Fitting a nanobody to a hydrophobic patch on PilT

The problem at this site on PilT, a twitching motility protein from Cyanophyceae, was to cover a hydrophobic surface while satisfying the polar groups around it. Helices and loops presented phenylalanines, prolines and aliphatic side chains alongside serine, glutamine and lysine, which are costly to bury without partners.

Target sequence: MYILNTDILLDVLKGNKQAIAWFSTLTEVPMITYTVFQELMEIVRNQEQVHQMFQFIAPLPIIWPTREESAKASAYYPQCLSYGLGSIDAEIAVCAIERSATLCTLNVKKYQVIPNLKVIKPYGRSVKEKTA

Starting nanobody: QVQLQESGGGLVQAGGSLRLSCAASGSISSSYITTWYRQAPGKQREWVATMLGGGSTYYASSVEGRFTLSRDNAKNTVYLQMNSLKPEDTAVYYCNLMDRRGIYWGQGTQVTVSS

A model of the two together, with the target as the first chain:
């Protein structure tokens, strides 16, 4: 089971070819957390972008943290701060750990400090793809 | 259950064209992601093209400018128009469809491009 972080979803939406190629290799439907969904909502600028984003993520299940998971994330947040991580990172980590899921992100080093969290970098972003 | 059927493959001379179809039967959501792959014997499966739920299309560099995706939502069918075919395009072409319930695969259609 994969949970996609915001950076992966943005790369797919922007047409990064490595991101789309990797996304197209998936054998099961990846998930996103509600927090990642909220971050995507903050990025869109107009109704056309909102429509395109909703159409992309519509087939992706959204994880709503359980009350227990939210409590664990709140309790874990002070330790995440000592790693230089925010409250969003604590919630995503708890959701992934509790489901034995693998977090997909380009910034593996950011999350490697979190115990018991499975993290992968699914593709490398080429410098040329940044301009697309 | 959703079932996918690819069609439109065959033998064509280099420089020729084919149009592949990927037709879905059964109940699918109104928003879905469709991907075409190809696999030549003894090689790894290669990504060819993807259409996102909003209709945005993306192509592998090896086919960009030659292949075009389109969709007929009334028929739940996605088309891959393949122009300027090369012998290197010879492969079994597969489509898949991702909706909220799963990822569905067709059985593939053979495309053979002769020199």
């Amino acid at each position: 089971m994969y949970i996609l972080n915001t950076d992966i979803l943005l790369d797919v939406l922007k047409g990064n070819k490595q991101a789309i190629a990797w996304f197209s290799t998936l054998t099961e439907v990846p998930m996103i957390t509600y927090t990642v969904f909220q971050e995507l909502m903050e990025i869109v600028r107009n109704q056309e972008q909102v429509h395109q984003m909703f159409q992309f993520i519509a087939p992706l299940p959204i994880i709503w943290p359980t009350r227990e998971e939210s409590a664990k994330a709140s309790a874990y947040y002070p330790q995440c701060l000592s790693y230089g991580l925010g409250s969003i990172d604590a919630e995503i980590a708890v959701c992934a750990i509790e489901r034995s899921a693998t977090l997909c992100t380009l910034n593996v080093k950011k999350y490697q400090v979190i115990p018991n969290l499975k993290v992968i970098k699914p593709y490398g972003r080429s410098v040329k793809e940044k301009t697309a | 259950q959703v079932q996918l059927q690819e069609s439109g493959g065959g033998l064509v001379q280099a420089g020729g064209s084919l149009r592949l179809s990927c037709a879905a039967s059964g109940s699918i959501s109104s928003s879905y992601i469709t991907t075409w792959y190809r696999q030549a014997p003894g090689k790894q499966r290669e990504w060819v093209a993807t259409m996102l739920g909003g209709g945005s299309t993306y192509y592998a560099s090896s086919v960009e400018g030659r292949f075009t995706l389109s969709r007929d939502n009334a028929k739940n069918t996605v088309y891959l128009q393949m122009n300027s075919l090369k012998p290197e395009d010879t492969a079994v072409y597969y489509c898949n469809l991702m909706d909220r319930r799963g990822i569905y695969w067709g059985q593939g259609t053979q495309v053979t491009v002769s020199s």

All structures and binding changes described here were computed predictions, not experimental observations. Residues are numbered sequentially along each chain, without an antibody scheme. Each candidate was made by substitution in the incumbent, the best nanobody up to that point.

The first candidate changed Ile33 to Leu in CDR1 and Arg100 to Tyr in CDR3. Ile33 had rested against the target's Phe23, Phe56 and Pro59, and Arg100 against that same proline. Predicted affinity was lower. Both new residues kept the old partners, so the contacts did not explain the loss.

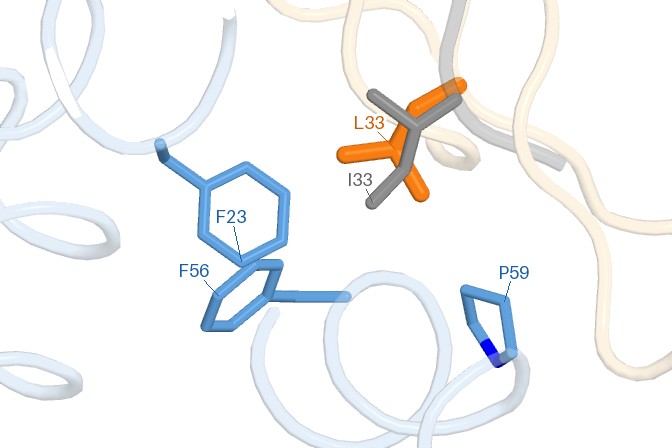
Ile33 to Leu beside the target's Phe23, Phe56 and Pro59, with the old side chain gray, the new one orange and target residues blue. Throughout, dashed lines are the polar contacts of just the one model drawn; the text counts only contacts that most of the models share.

Next came Ser31 to Ile in CDR1 with Met98 to Ile in CDR3. The serine had hydrogen-bonded to the backbone and side chain of the target's Gln55, while the methionine lay against its Phe23, Val29 and Pro30. This candidate underperformed badly in silico and yielded no reliable binding geometry. Losing the hydroxyl, or exchanging a flexible chain for a shorter, branched one, could have been responsible.

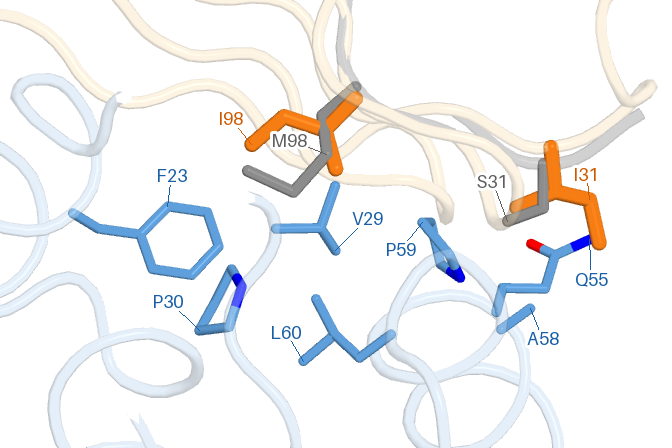
Met98 to Ile and Ser31 to Ile, with the target's Phe23, Val29, Pro30 and Gln55.

The third candidate combined Gly53 to Glu in CDR2 with Gly102 to Asn in CDR3. These glycines had only grazed the target's Gln55 and Val29, respectively. The pair was predicted to destabilize the complex greatly, and the nanobody could not be placed with confidence. Either loop may have lacked room for its new polar side chain.

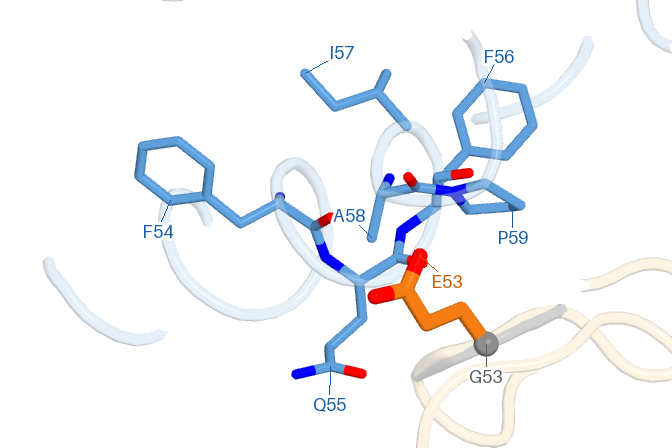
Gly53 to Glu, laid onto the incumbent's pose near the target's Gln55, Phe56 and Pro59.

Ile33 to Met was then paired with Thr50 to Ser in CDR2. Ile33 had met the target's Phe23, Phe56 and Pro59; Thr50 had touched its Ile20 and hydrogen-bonded to its Ser24. Predicted affinity fell steeply, leaving no trustworthy pose. Both substitutions removed beta branching, which may have helped hold the surface in shape.

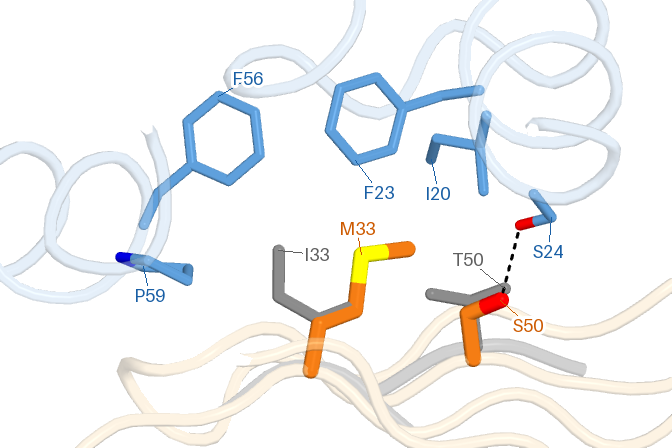
Ile33 to Met and Thr50 to Ser, with the target's Ile20, Phe23, Ser24 and Phe56.

The fifth candidate carried Leu52 to Phe in CDR2 and Met98 to Gly. Leu52 had contacted the target's Val12 and Phe56, and Met98 its Phe23, Val29 and Pro30. In silico it underperformed by a wide margin, and its placement was uncertain. Glycine presumably left hydrophobic surface uncovered, although the larger ring might also have crowded its neighbours.

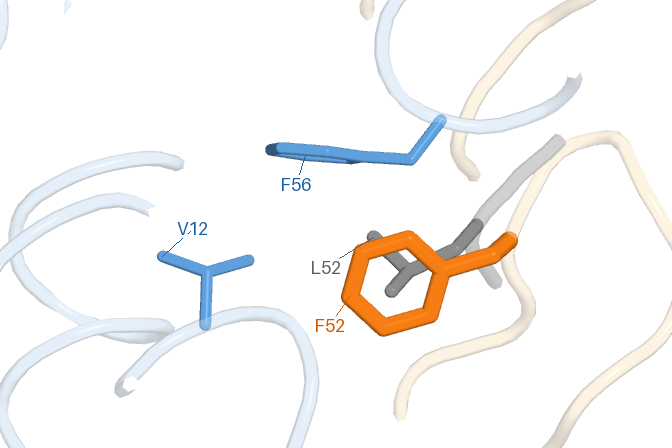
Leu52 to Phe beside the target's Val12 and Phe56.

The sixth changed Ser31 to Ile and Ile33 to Phe, replacing the hydrogen-bond partner of the target's Gln55 and the side chain against its Phe23, Phe56 and Pro59. Predicted affinity was about the same, and the incumbent stayed. The nanobody, however, adopted a different pose, with Phe33 against the target's Phe37 and Phe54 and Ile31 lacking a steady partner. The tie therefore said little about either substitution in the original geometry.

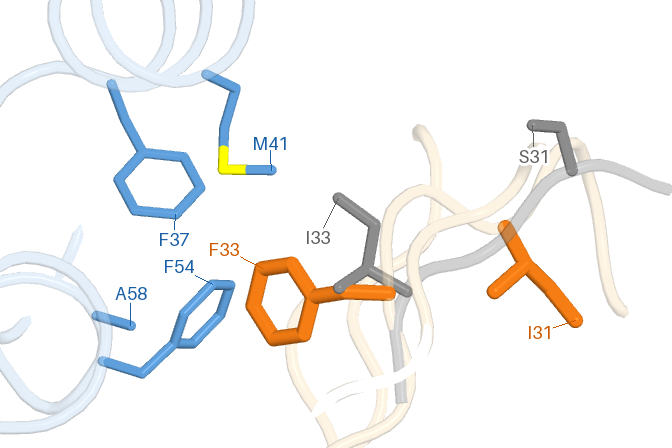
Ile33 to Phe and Ser31 to Ile, with the old binder laid onto the new pose near the target's Phe37 and Phe54.

Leu52 to Gln was tried alone, at the contact with the target's Val12 and Phe56. It was predicted to be strongly destabilizing. No dependable pose emerged, but the single substitution pointed to a need for nonpolar character here, since neither target side chain could hydrogen-bond to an amide.

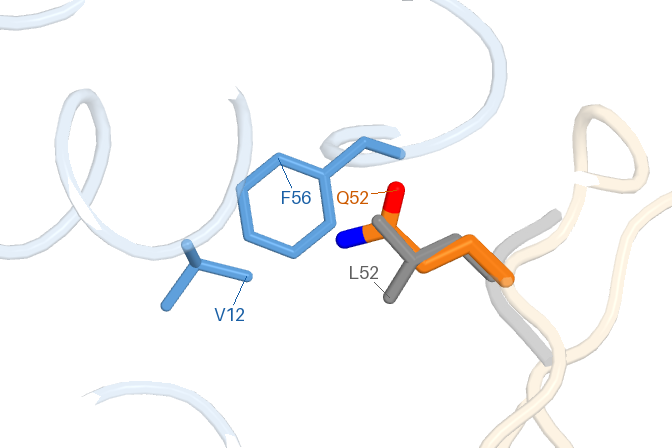
Leu52 to Gln, laid onto the incumbent's pose beside the target's Val12 and Phe56.

The eighth candidate joined Gly54 to Arg in CDR2 with Ile103 to Leu in CDR3. Gly54 had brushed the target's Gln55, and Ile103 had lain along its loop from Leu26 to Val29. Computed affinity was far lower, with the binding geometry unresolved. A bulky cation in place of glycine could have been the cause, as could altered branching against the loop.

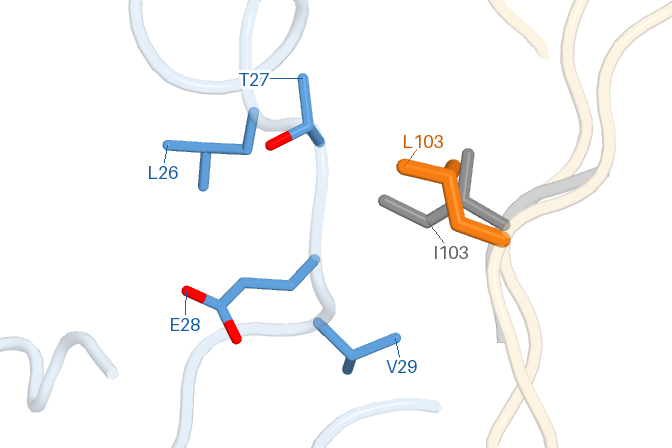
Ile103 to Leu beside the target's Leu26, Thr27, Glu28 and Val29.

Ser31 to Trp and Leu52 to Glu followed, at the hydrogen bonds to the target's Gln55 and the contact with its Val12 and Phe56. The candidate greatly underperformed the incumbent in silico and had no convincing pose. A carboxylate on hydrophobic surface was a plausible cause, echoing the glutamine result, though tryptophan's part could not be separated.

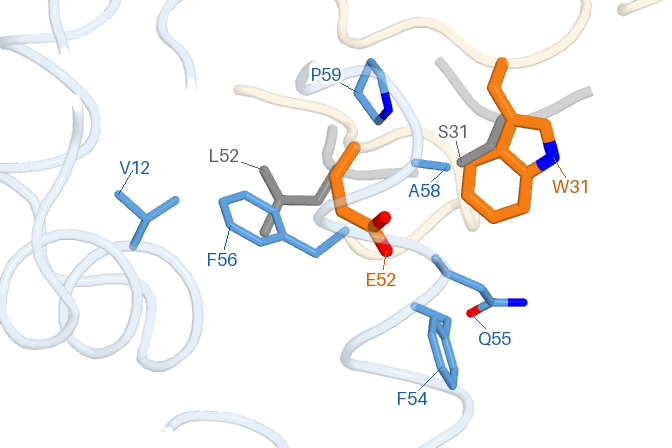
Ser31 to Trp and Leu52 to Glu, with the target's Val12, Gln55 and Phe56.

The tenth candidate changed Met98 to Tyr and Ile103 to Asn. Between them, the old residues had covered the target's Phe23 and its loop from Leu26 to Pro30. A large destabilization was predicted, and no new contacts could be assigned reliably. A rigid ring and a small amide were probably poor replacements for this nonpolar pair.

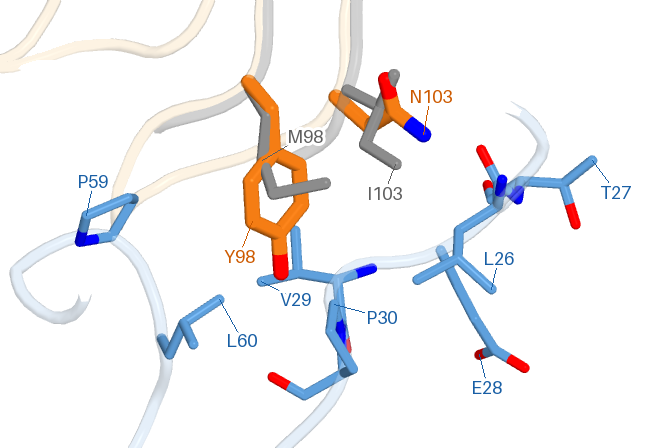
Met98 to Tyr and Ile103 to Asn, laid onto the incumbent's pose along the target's Leu26 to Pro30.

Gly102 to Asp altered a residue in only glancing contact with the target's Val29. Predicted affinity was lower. The aspartate was just as marginal a contact, although the binder's Tyr58 gained one with the target's Lys14. The cost may have lain in the added charge or in the loss of glycine's backbone freedom.

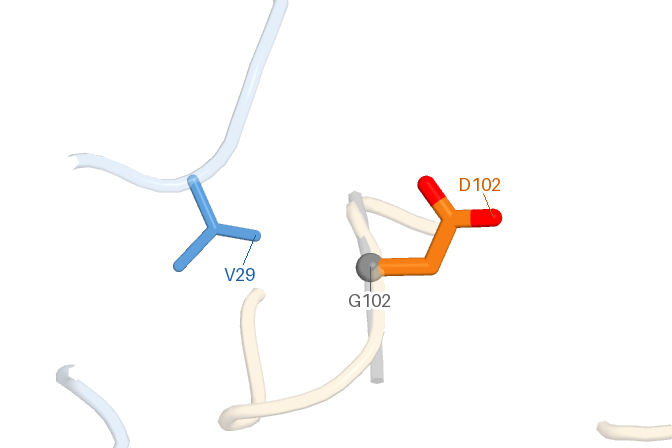
Gly102 to Asp beside the target's Val29.

The twelfth candidate brought together Gly53 to Glu, near the target's Gln55, and Met98 to Ile, over its Phe23, Val29 and Pro30. It underperformed severely in silico, without a well-defined pose. Each substitution had now appeared in two much poorer candidates, which cast suspicion on both but isolated neither.

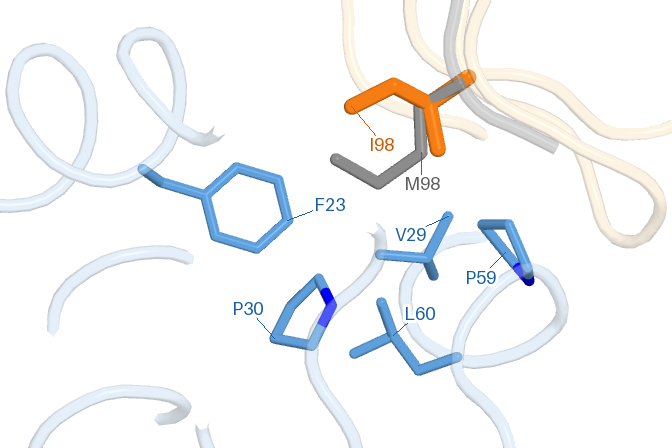
Met98 to Ile, laid onto the incumbent's pose near the target's Phe23, Val29 and Pro30.

Gly53 to Pro was then combined with Arg100 to Ile. The glycine had scarcely reached the target's Gln55, and the arginine had leaned on its Pro59. Predicted affinity was far higher, and this candidate replaced the starting design as incumbent. Pro53 fitted against the target's Gln55, Phe56 and Pro59, while Ile100 spanned its Pro59 and Pro61. The binder's Ser31 lost both hydrogen bonds to the target's Gln55. Added nonpolar contact, perhaps with a stiffer CDR2, apparently outweighed that loss.

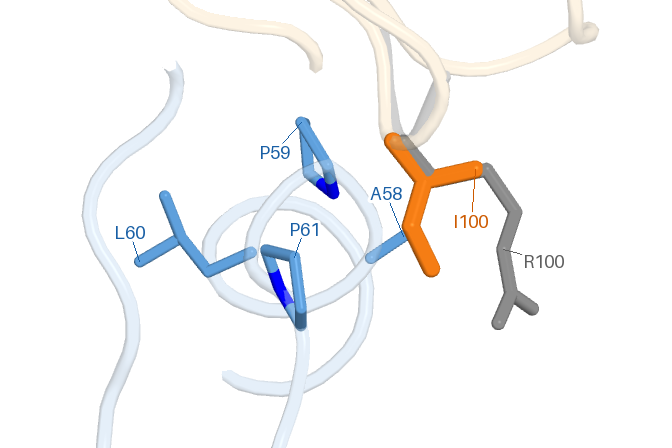
Arg100 to Ile beside the target's Ala58, Pro59, Leu60 and Pro61.

On that background, Ile103 to Thr changed a side chain then touching the target's Thr27, Glu28 and Val29. The substitution was predicted to destabilize the complex greatly. Threonine kept only the target's Thr27, adding a hydrogen bond to its backbone, and the binder's Tyr59 lost its backbone hydrogen bond to the target's Lys17. One new polar bond seemed poor compensation for broader coverage of the loop.

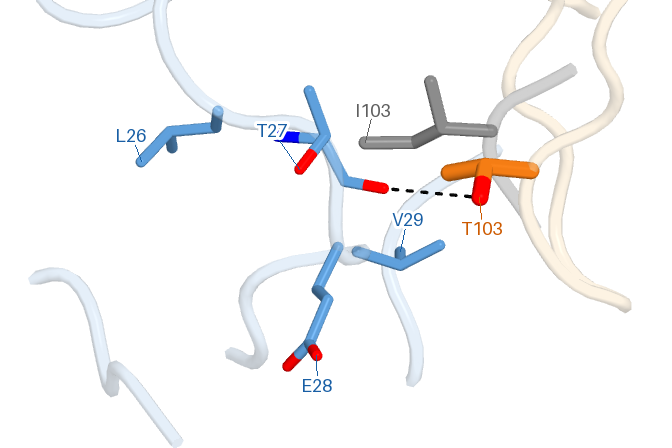
Ile103 to Thr beside the target's Thr27, Glu28 and Val29.

The fifteenth candidate changed Ser29 to Phe in CDR1 and returned Ile100 to Arg. Ser29 had made no persistent contact, whereas Ile100 had bridged the target's Pro59 and Pro61. It underperformed in silico. Phe29 found no steady partner and Arg100 kept only the target's Pro59, though the binder's Ile33 regained a contact with Phe56 of the target. This suggested that isoleucine's contact with the second proline mattered, but a cost from Phe29 could not be excluded.

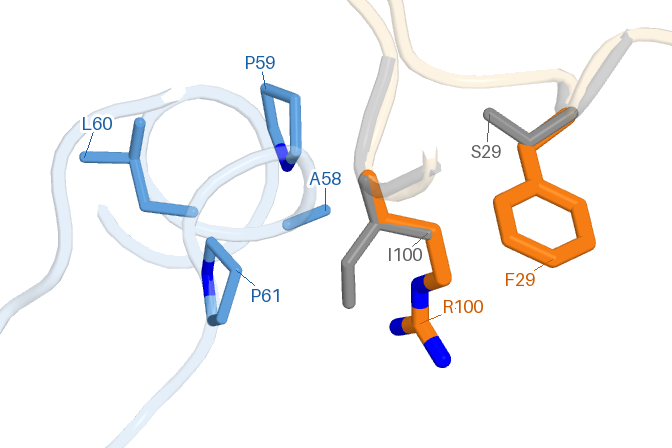
Ile100 to Arg and Ser29 to Phe, with the target's Pro59 and Pro61.

Gly54 to Thr and Ser56 to Thr came next, both in CDR2. Gly54 had skimmed the target's Gln55, and Ser56 had no regular partner. The pair was predicted to stabilize the complex and was carried forward. Thr54 settled against the target's Gln52 and Gln55, while Thr56 still made no lasting contact. Added surface at the binder's position 54 was the likelier explanation, although the substitutions were not separated.

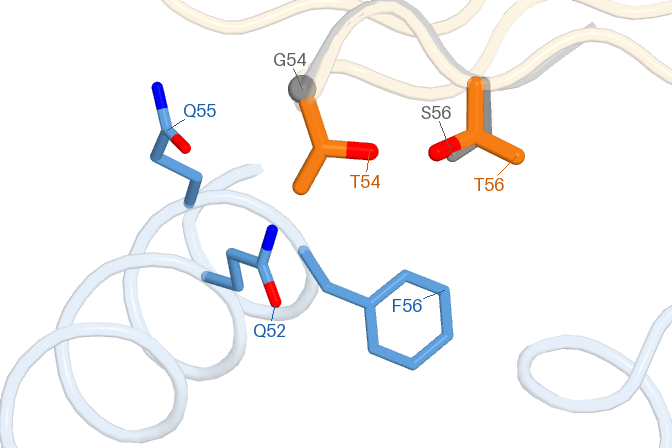
Gly54 to Thr and Ser56 to Thr, with the target's Gln52, Gln55 and Phe56.

Ile33 to Phe was then made alone, where isoleucine had been touching the target's Phe23 and Pro59. The candidate outperformed the incumbent in silico and took its place. The ring kept both partners and added the target's Phe56 and Leu60, probably filling that hydrophobic cluster more completely. Elsewhere, the binder's Leu52 reached the target's Leu13, Tyr58 reached its Lys14, and Ser61 hydrogen-bonded to its Lys17. The earlier tie involving Phe33 had come with Ile31, a different background and a different pose.

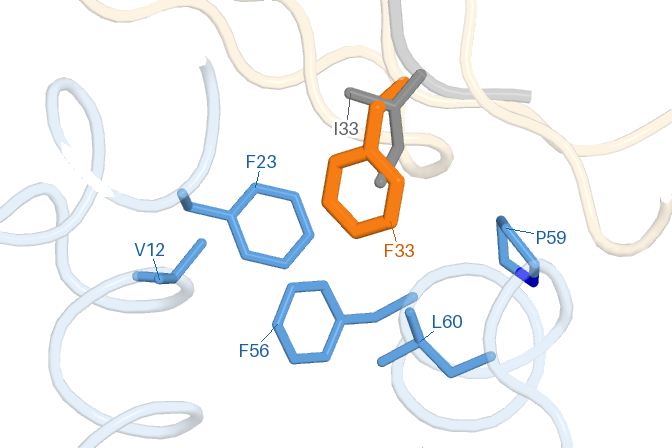
Ile33 to Phe among the target's Phe23, Phe56, Pro59 and Leu60.

The eighteenth candidate changed only Ile103 to Leu, where isoleucine had run along the target's Leu26 to Val29. Predicted affinity was essentially unchanged, and the substitution was not kept. Leucine touched just the target's Thr27 and Glu28; the binder's Ile100 gained the target's Leu60, and its own Ser61 lost the bond to the target's Lys17. A similar hydrophobe thus seemed tolerable, making Arg54 the likelier culprit in the eighth candidate, albeit on another background.

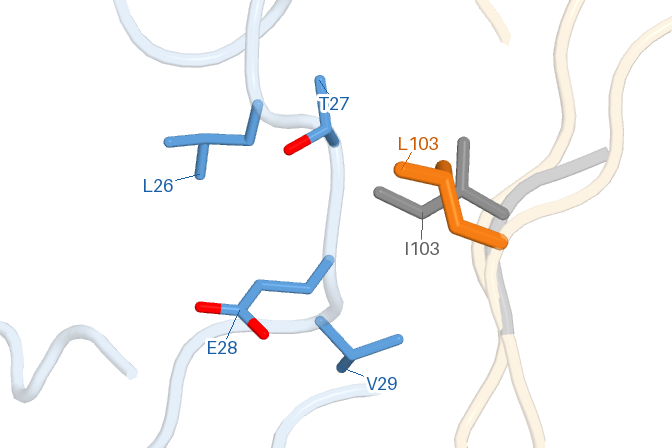
Ile103 to Leu along the target's Leu26, Thr27, Glu28 and Val29.

The best design overall was the seventeenth candidate, carrying Ile33 to Phe, Gly53 to Pro, Gly54 to Thr, Ser56 to Thr and Arg100 to Ile. Its predicted affinity was far higher than the starting design's, and its interface was modelled with confidence.

Final nanobody: QVQLQESGGGLVQAGGSLRLSCAASGSISSSYFTTWYRQAPGKQREWVATMLPTGTTYYASSVEGRFTLSRDNAKNTVYLQMNSLKPEDTAVYYCNLMDIRGIYWGQGTQVTVSS

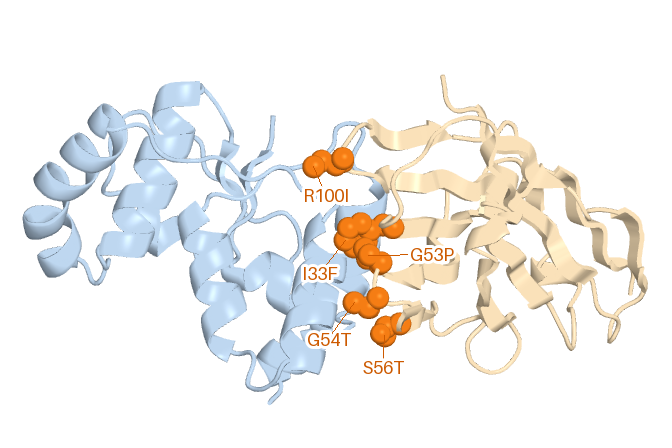
The final complex, with the target pale blue, the binder pale orange and side chains that differ from the start as orange spheres.

The predictions favored a close hydrophobic cover over the target's Phe23, Phe56 and Pro59 to Pro61. On the binder, that meant an aromatic ring at 33, leucine at 52 and flexible methionine at 98, although the last was only ever replaced alongside other residues. Proline at 53 with isoleucine at 100 was favored as a pair, as were the threonines at 54 and 56, of which only Thr54 held contacts, finally with the target's Gln52 and Phe56. Binder position 103 needed an aliphatic side chain, isoleucine or leucine, against the target's loop.

Around that core, the favored model kept hydrogen bonds from the binder's Thr35, Tyr37 and Thr50 to the target's Ser24. The target's Lys17 was held by hydrogen bonds to the binder's Tyr59 backbone and Ser61 and a salt bridge to its Glu64, while the binder's Trp47 and Tyr58 covered the target's Ile20. Most of these positions were never varied. The predictions argued against polar replacements at binder positions 52 and 103, against aspartate at 102, and against giving up broad nonpolar contact for a single hydrogen bond.